# Nanobody variants against a Bacillaceae DUF3221 protein

The target was a DUF3221 domain-containing protein from Bacillaceae.

Target sequence: MNKLLYLLVFVILISGCNTNGGSYQAILIYNNDRFILKGYDDKNEYTIDKEIGIVANKVNPNVMPNIHLWSNYLDKGTELFSSKEDSSVILVKRNDQIEVFLKESSD

Starting nanobody, numbered sequentially along the chain: QLQLVESGGGLVQPGGSLRLSCEASGFTFSDSAYYWYRQAPGKQRELVAFISHNGQTTYADSVKGRFTISRDNAKNTVYLQMNSLRPEDTAIYYCAKRVIRGNDFTDYWGKGTPVTVSS

Structure prediction before any mutation:
């Protein structure tokens, strides 16, 4: 009984690994620029400066946002901050941590 | 010391207009972002509008197209122009500001100004 259950769960997990469906990167649109999630500021490189916006709408992760203050990752109502150190990042406070969004270069 | 004082609330008929004011004192106004919140009886306080230090704005969906937030840095005042008012806009309206110290926040609130839209 337990061996059959483990076998079914194992098969389901292997089949789940074949899902090629994907989402875009975590993106925030600020003005006309895409900002991409870099991760948490584990090295404490950034200090919050000013409130610069609030996320107006969250779209599905598999959608590329293209409207100012839209994100496919950040919840509606999430506060956005500038950094004292780097004008190319937008910061989001998560309890005691800072998430960093980096401006995508035009290449 | 920072103070936020709202004014301009009152009784208005549906479809009418009101302009709320929030006068800020006690620190540098031009570096600050400001919020309008509202709280109807028995409901949670909800964001109505936001304006950043450089004029970026965000609105709640329920008020978009009807309400406009603005600021006059010379008068240290934030405004909320409310047009096409509906009974569901009845609430106490609060001006708010968040003060940032490193990664810590302190929120300052005005006393609120009541708005009643009676049918």
């Amino acid at each position: 009984m337990n061996k059959l259950l483990y076998l079914l769960v194992f098969v389901i997990l292997i089949s789940g690994c074949n899902t090629n469906g994907g989402s875009y990167q975590a993106i925030l649109i600020y003005n006309n620029d895409r900002f991409i999630l870099k991760g948490y500021d584990d090295k404490n490189e950034y200090t919050i400066d000013k409130e610069i916006g609030i996320v107006a709408n969250k779209v599905n992760p598999n959608v590329m946002p293209n409207i100012h203050l839209w994100s496919n990752y950040l919840d509606k109502g999430t506060e956005l901050f500038s950094s004292k150190e780097d004008s190319s990042v937008i910061l989001v406070k998560r309890n005691d941590q800072i998430e960093v969004f980096l401006k995508e270069s035009s290449d | 010391q920072l103070q936020l004082v709202e004014s301009g609330g009152g009784l208005v008929q549906p479809g009418g207009s009101l302009r709320l004011s929030c006068e800020a004192s006690g620190f540098t106004f031009s570096d600050s972002a400001y919020y309008w919140y509202r709280q109807a009886p028995g409901k949670q306080r909800e964001l109505v509008a936001f304006i950043s230090h450089n004029g970026q704005t965000t609105y709640a969906d329920s008020v978009k197209g009807r309400f406009t937030i603005s600021r006059d840095n010379a008068k240290n005042t934030v405004y909320l122009q409310m047009n096409s008012l509906r009974p569901e806009d009845t609430a106490i309206y609060y001006c708010a500001k968040r003060v940032i110290r490193g990664n810590d926040f302190t929120d300052y609130w005005g006393k609120g100004t009541p708005v009643t839209v009676s049918s």

All structures and binding outcomes here came from computation, and none was measured.

## The CDR loops and their flanks

The first step put methionine in place of Tyr34 in the nanobody's CDR1 and threonine in place of Asp107 in its CDR3. Neither old residue was in steady contact with the target. Predicted binding was greatly improved, and this variant became the parent, the design from which further swaps were made.

The new side chains made no steady contact either. Elsewhere, binder Arg98 now lay against target Glu51, and binder Asn103 gained a hydrogen bond to the backbone of target Tyr46 and packing against target Ile48. Binder Ile100 and Phe105 lost contact with target Phe81 and Ile48, respectively. The benefit may have come indirectly, through the way CDR3 sat, and neither swap can be credited alone.

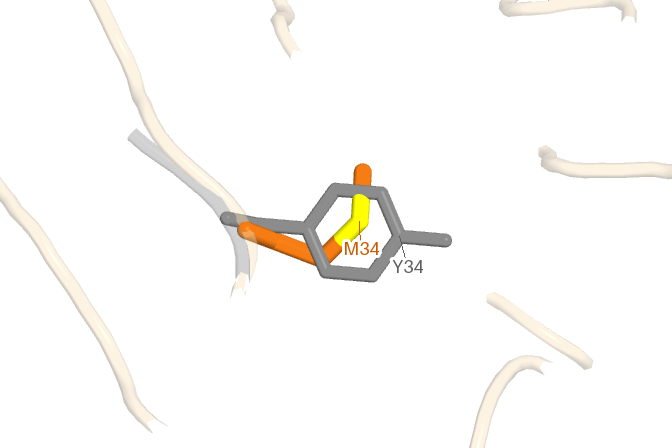
Methionine (orange) in place of binder Tyr34 (gray), with target residues, blue in other close-ups, too distant to be drawn. The close-ups each come from a single predicted structure, whose polar contacts are dashed; the discussion ignores those that don't recur across predictions.

Step two tried arginine in place of Gln56 in CDR2 and serine in place of Asn103 in CDR3. The glutamine had hydrogen-bonded to target Asn31 and His68. The asparagine had bonded to the target backbone at Tyr46 and Ile48, touched target Ile48 and Ile98, and used its own backbone to bond to target Lys93. The variant scored far below the parent. It could not be placed reliably on the target, so there were no contacts to explain the loss.

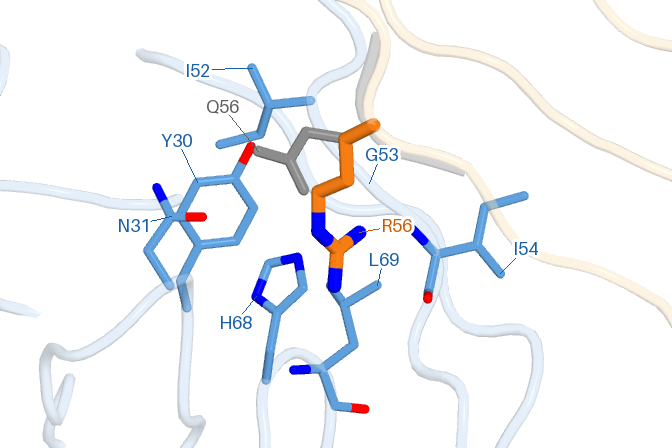
Arginine in place of binder Gln56, laid onto the parent's pose near target Tyr30, Asn31 and His68.

Next came lysine in place of Ala33, a CDR1 residue that rested against target Glu51, with leucine in place of the hydrogen-bonding Asn103. Computed binding went down sharply, and no dependable complex emerged. Lysine beside a glutamate looks attractive by charge, but it may not have fitted where a methyl group had been. The leucine could also have contributed.

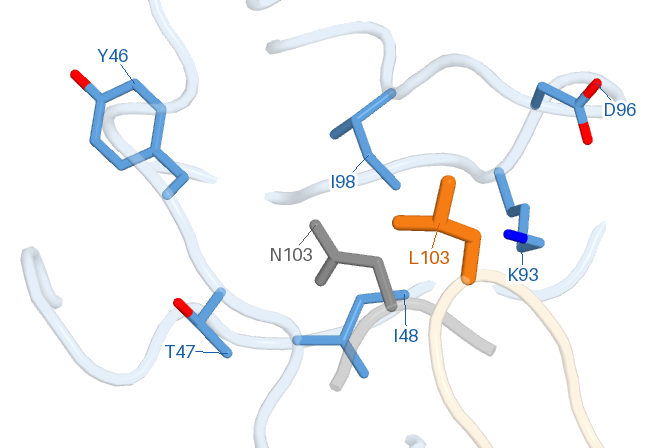
Leucine in place of binder Asn103, overlaid on the parent's pose beside target Tyr46, Ile48, Lys93 and Ile98.

Step four combined alanine in place of Phe50 with phenylalanine in place of Asn103. In CDR2, Phe50 had covered the target stretch from Glu51 to Ile54. This was a much poorer predicted binder, with an uncertain position on the target. Removing a broad ring from one site and adding one at a polar site could each have been costly.

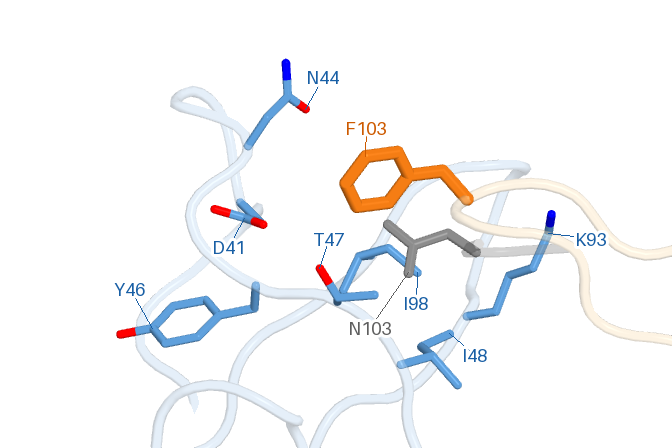
Phenylalanine in place of binder Asn103, with target Tyr46, Thr47, Ile48 and Ile98.

The fifth step used tyrosine in place of Gln56, the partner of target Asn31 and His68, and leucine in place of Phe105, a CDR3 residue lying against target Phe81 and Lys93. The predicted effect was strongly negative. Without a trustworthy complex, crowding by the tyrosine was only one possible explanation.

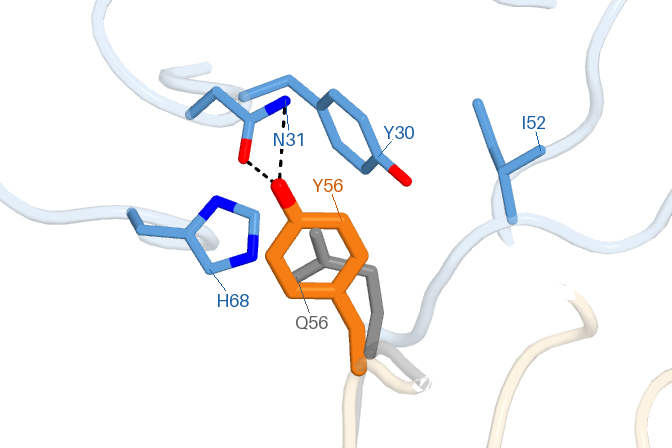
Tyrosine in place of binder Gln56, near target Tyr30, Asn31, Ile52 and His68.

## Around target Glu51, Ile54 and Glu79

Step six put lysine in place of Tyr35 in CDR1 and tryptophan in place of Thr58 in CDR2. The tyrosine had touched and hydrogen-bonded to target Glu79, while the threonine had touched target Ile54 and bonded to its backbone. The variant scored above the parent and replaced it, so both swaps were carried forward.

Binder Lys35 formed salt bridges with target Glu51 and Glu79. Binder Trp58 lay across target Ile54 and Ala56 and hydrogen-bonded to the backbone of target Val55. Binder Ile100 also regained target Phe81, although the packing that Arg98 and Asn103 had gained in step one was lost. A positive charge between two carboxylates and a large ring over a nonpolar patch both plausibly helped, but their shares could not be separated.

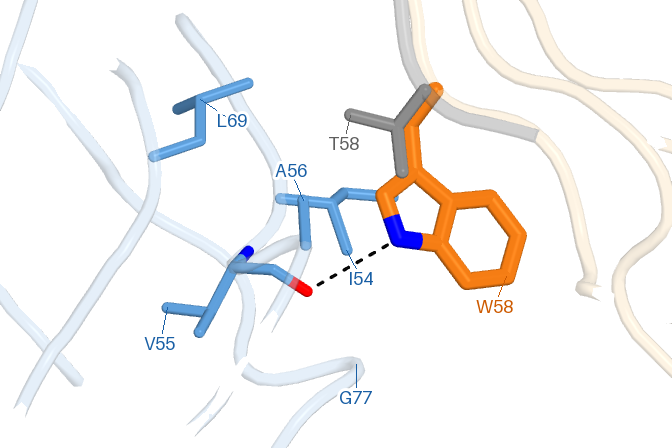
Tryptophan in place of binder Thr58, beside target Ile54, Val55 and Ala56.

From the new parent, step seven tried phenylalanine in place of Ala33, next to target Glu51, and methionine in place of Trp58, over target Ile54 and Ala56. Predicted binding was greatly reduced. Binder Phe33 reached target Glu51, Ile52 and Gly53, while binder Phe50 lost the first two of these and binder Asp31 lost target Lys50. The new ring probably competed with Phe50 for the same surface. The methionine kept the nonpolar contacts and reached target Lys76, but lacked the backbone hydrogen bond.

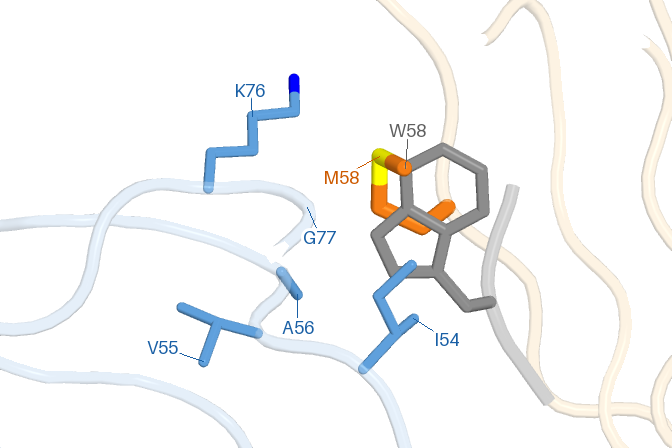
Methionine in place of binder Trp58, with target Ile54, Val55, Ala56 and Lys76.

Step eight paired threonine in place of Lys35, which bridged the two target glutamates, with phenylalanine in place of Trp58, which bonded to target Val55. Computed binding went down. The threonine made no steady contact, and the phenylalanine touched target Ile54, Val55, Ala56 and Lys76 without a hydrogen bond. Binder Phe50 also lost target Ile52, and binder Gln56 lost its bond to target Asn31. Broader packing apparently did not make up for the missing polar interactions.

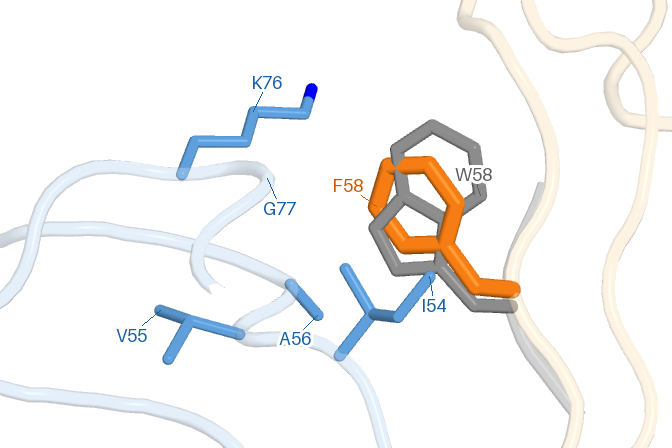
Phenylalanine in place of binder Trp58, near target Ile54, Val55, Ala56 and Lys76.

## Polar side chains of CDR2 and CDR3

The ninth step brought asparagine in place of Ser52, a CDR2 residue touching target Ile52, and glutamate in place of Asp104, a CDR3 residue salt-bridged to target Lys93. Predicted binding was essentially unchanged, and the parent stayed. The asparagine added a hydrogen bond to the backbone of target Ile52, while the glutamate only grazed target Lys93. Binder Gln56 switched a hydrogen bond from target His68 to Tyr30. These gains and losses may have cancelled, or each may have mattered little.

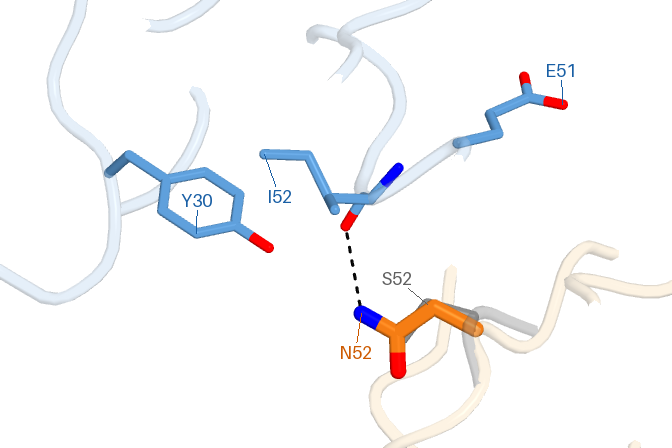
Asparagine in place of binder Ser52, with target Tyr30, Glu51 and Ile52.

Step ten placed threonine in place of Gln56 and valine in place of Asn103. The old amides had bonded to target Asn31 and His68 and to the target backbone at Tyr46 and Ile48, respectively. The variant scored about level with the parent and was not kept. The threonine only brushed the target. The valine retained the backbone bond to target Lys93 and contact with target Ile98, while binder Asp104 lost its salt bridge. The amide hydrogen bonds seemed dispensable, perhaps because water could satisfy the same groups.

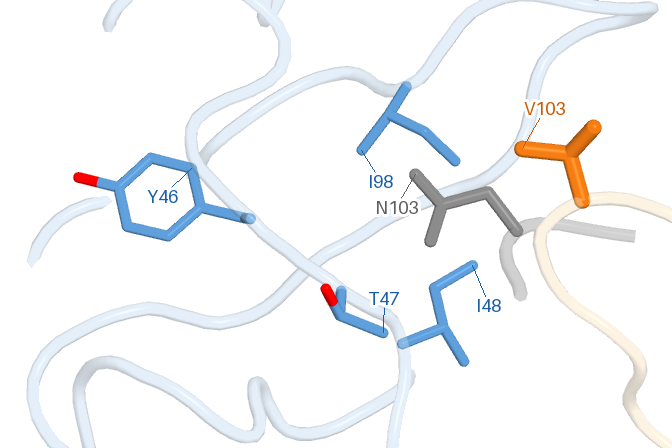
Valine in place of binder Asn103, beside target Tyr46, Thr47, Ile48 and Ile98.

## The target stretch from Ile48 to Ile54

Step eleven tried proline in place of Phe50, which spanned target Glu51 to Ile54, and valine in place of Ile100, a CDR3 residue against target Ile48 and Phe81. The result was a far poorer predicted binder. Valine kept both contacts, but proline touched only target Ile54. Binder Ser52 and His53 lost target Ile52 and Lys50, despite new contacts from binder Lys35 and Trp58. The proline was the likelier cause, since it removed the aromatic ring and may have distorted the local backbone.

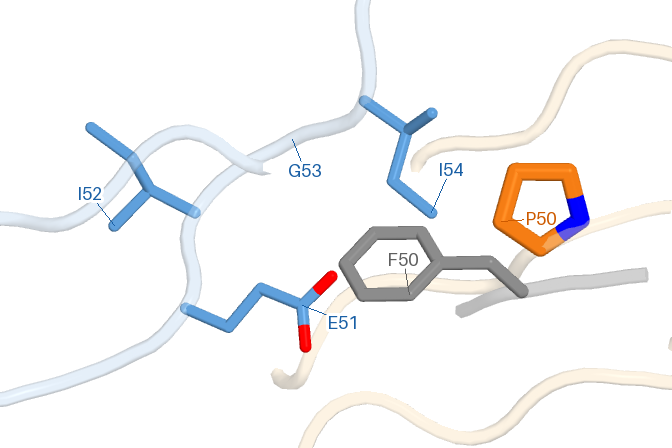
Proline in place of binder Phe50, facing target Glu51, Ile52, Gly53 and Ile54.

In step twelve, the swaps were aspartate in place of Ala33, against target Glu51, and lysine in place of Arg98, a CDR3 residue salt-bridged to target Glu79. Computed binding fell steeply. Lysine preserved the bridge, whereas aspartate set a negative charge close to target Glu51. Binder Asn103 also lost its bond to target Tyr46. Repulsion between the carboxylates was the simplest explanation, though the aspartate was not tested alone.

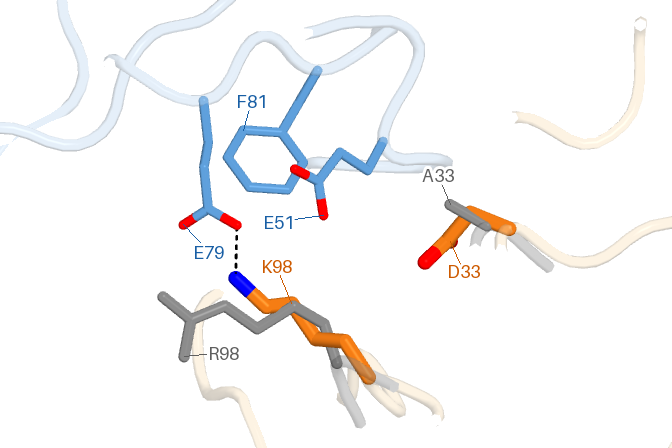
Lysine in place of binder Arg98 and aspartate in place of binder Ala33, with target Glu51, Glu79 and Phe81.

Step thirteen combined threonine in place of Asp31, a CDR1 residue touching target Lys50, with proline again in place of Phe50. It scored far below the parent. The threonine had no steady partner, and the proline reached only target Ile54. Binder Ser52 and His53 lost their contacts as before, and binder Asn103 left target Ile98. Seeing the same CDR2 losses with a different companion swap strengthened the case against proline.

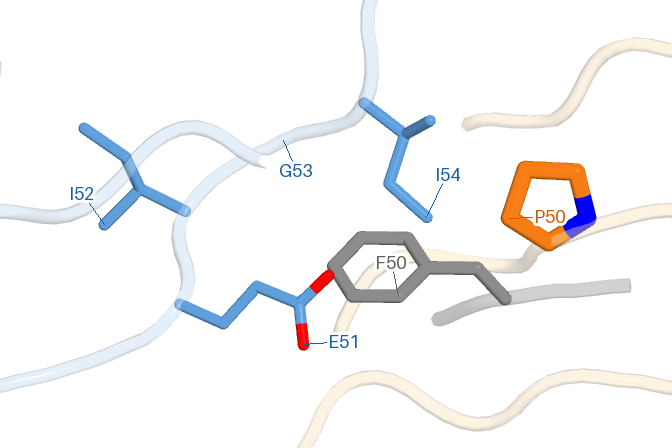
Proline in place of binder Phe50, alongside the target stretch from Glu51 to Ile54.

The next step used phenylalanine in place of Ala33, beside target Glu51, and glutamine in place of Phe105, against target Phe81 and Lys93. The predicted effect was large and negative. Glutamine kept both partners. Binder Phe33 took up target Glu51 and Ile52 as binder Phe50 lost them, and binder Asp31 came away from target Lys50. This echoed step seven and again suggested crowding at position 33.

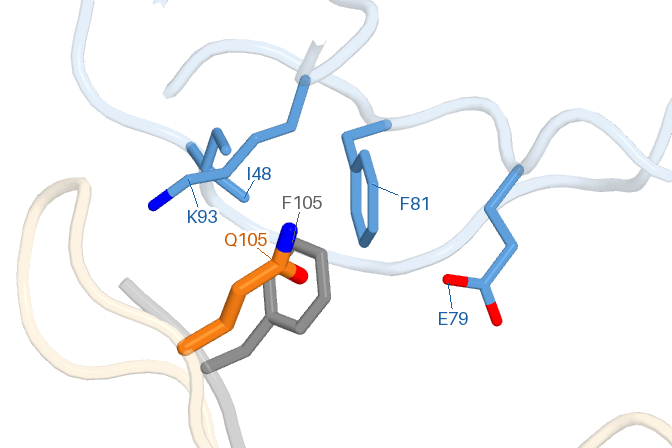
Glutamine in place of binder Phe105, near target Ile48, Glu79, Phe81 and Lys93.

Step fifteen put asparagine in place of Phe50, over target Glu51 to Ile54, and aspartate in place of His53, a CDR2 residue against target Lys50. Predicted binding was reduced. The aspartate gained a salt bridge to that lysine, although binder Asp31 lost touch with it, and the asparagine reached only target Ile54. The new charge pair probably could not repay the loss of the ring's coverage.

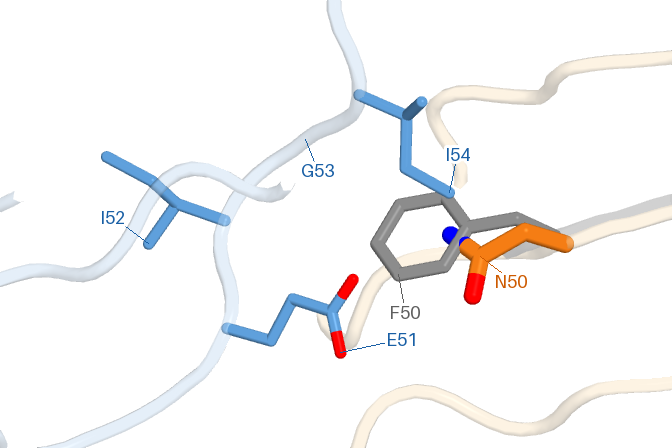
Asparagine in place of binder Phe50, with target Glu51, Ile52, Gly53 and Ile54.

## The CDR3 tip and the other loops

Step sixteen introduced serine in place of both Ala33, which touched target Glu51, and Asn103, which contacted target Tyr46, Ile48, Lys93 and Ile98. This was a poorer predicted binder. Binder Ser33 hydrogen-bonded to target Glu51, binder Ser103 kept only the backbone bond to target Lys93, and binder Asp104 lost its salt bridge. Either the thinner CDR3 contacts or the cost of burying a hydroxyl at position 33 could have been responsible.

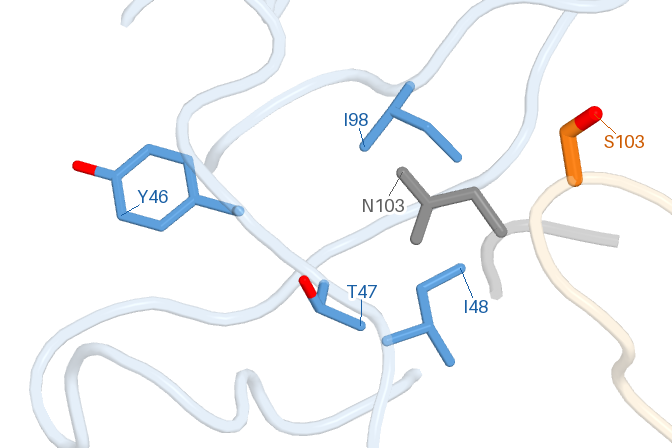
Serine in place of binder Asn103, near target Tyr46, Thr47, Ile48 and Ile98.

Step seventeen repeated serine in place of Asn103, now with leucine in place of Phe105, the neighbour of target Phe81 and Lys93. Predicted binding was about unchanged, and the parent was retained. Leucine held both contacts, while the other CDR3 losses matched the previous step. Because these swaps were tolerated together, suspicion shifted to their earlier companions: binder Ser33 in step sixteen and, on an older parent, Arg56 and Tyr56 in steps two and five.

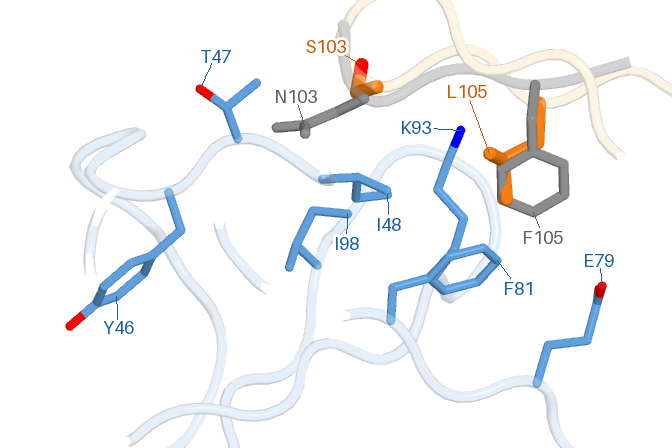
Serine in place of binder Asn103 and leucine in place of binder Phe105, with target Tyr46, Ile48, Phe81 and Lys93.

Step eighteen put tyrosine back in place of Lys35, which bridged target Glu51 and Glu79, and arginine in place of Gln56, which bonded to target Asn31 and His68. Computed binding went down heavily, and the modelled complex was too uncertain to read. Losing the salt bridges may have contributed, but tyrosine had been compatible with a defined complex earlier, whereas neither variant with Arg56 gave one.

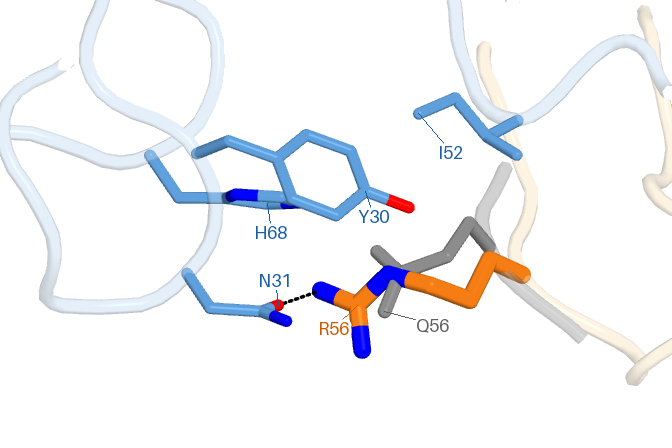
Arginine in place of binder Gln56, beside target Tyr30, Asn31, Ile52 and His68.

## The whole interface

The best design was the parent made in step six, a far better predicted binder than the start, with a confidently modelled interface. It carried methionine in place of Tyr34, lysine in place of Tyr35, tryptophan in place of Thr58 and threonine in place of Asp107.

Final sequence: QLQLVESGGGLVQPGGSLRLSCEASGFTFSDSAMKWYRQAPGKQRELVAFISHNGQTWYADSVKGRFTISRDNAKNTVYLQMNSLRPEDTAIYYCAKRVIRGNDFTTYWGKGTPVTVSS

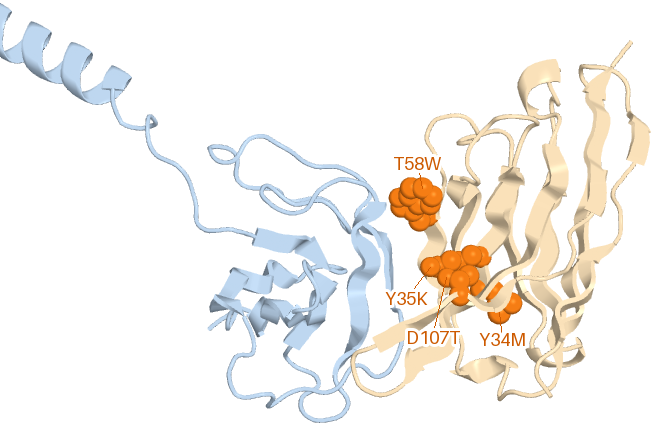
The final complex, with the target pale blue, the binder pale orange and the side chains that differ from the start as orange spheres.

The predictions favored aromatic cover of the target from Glu51 to Ala56, supplied by binder Phe50 and Trp58, with the tryptophan also bonding to the target backbone. They favored positive charge facing the acidic patch, with binder Lys35 between target Glu51 and Glu79, and binder Arg98 also paired with the latter. Binder position 33 fared best as a small, nonpolar alanine. Binder Met34 and Thr107 were favored as a pair, despite making no steady contact.

CDR3 added nonpolar contact with target Ile48 and Phe81, and its tip was more forgiving. Valine or serine at binder position 103, glutamate at 104 and leucine at 105 each appeared in a variant with unchanged predicted binding, as did asparagine at 52 and threonine at 56 in CDR2.

Since all swaps came in pairs, what to avoid remains an inference. On the binder, the predictions argued against bulky, charged or polar residues at 33, small residues or proline at 50, arginine or tyrosine at 56, and giving up Lys35 and Trp58 together.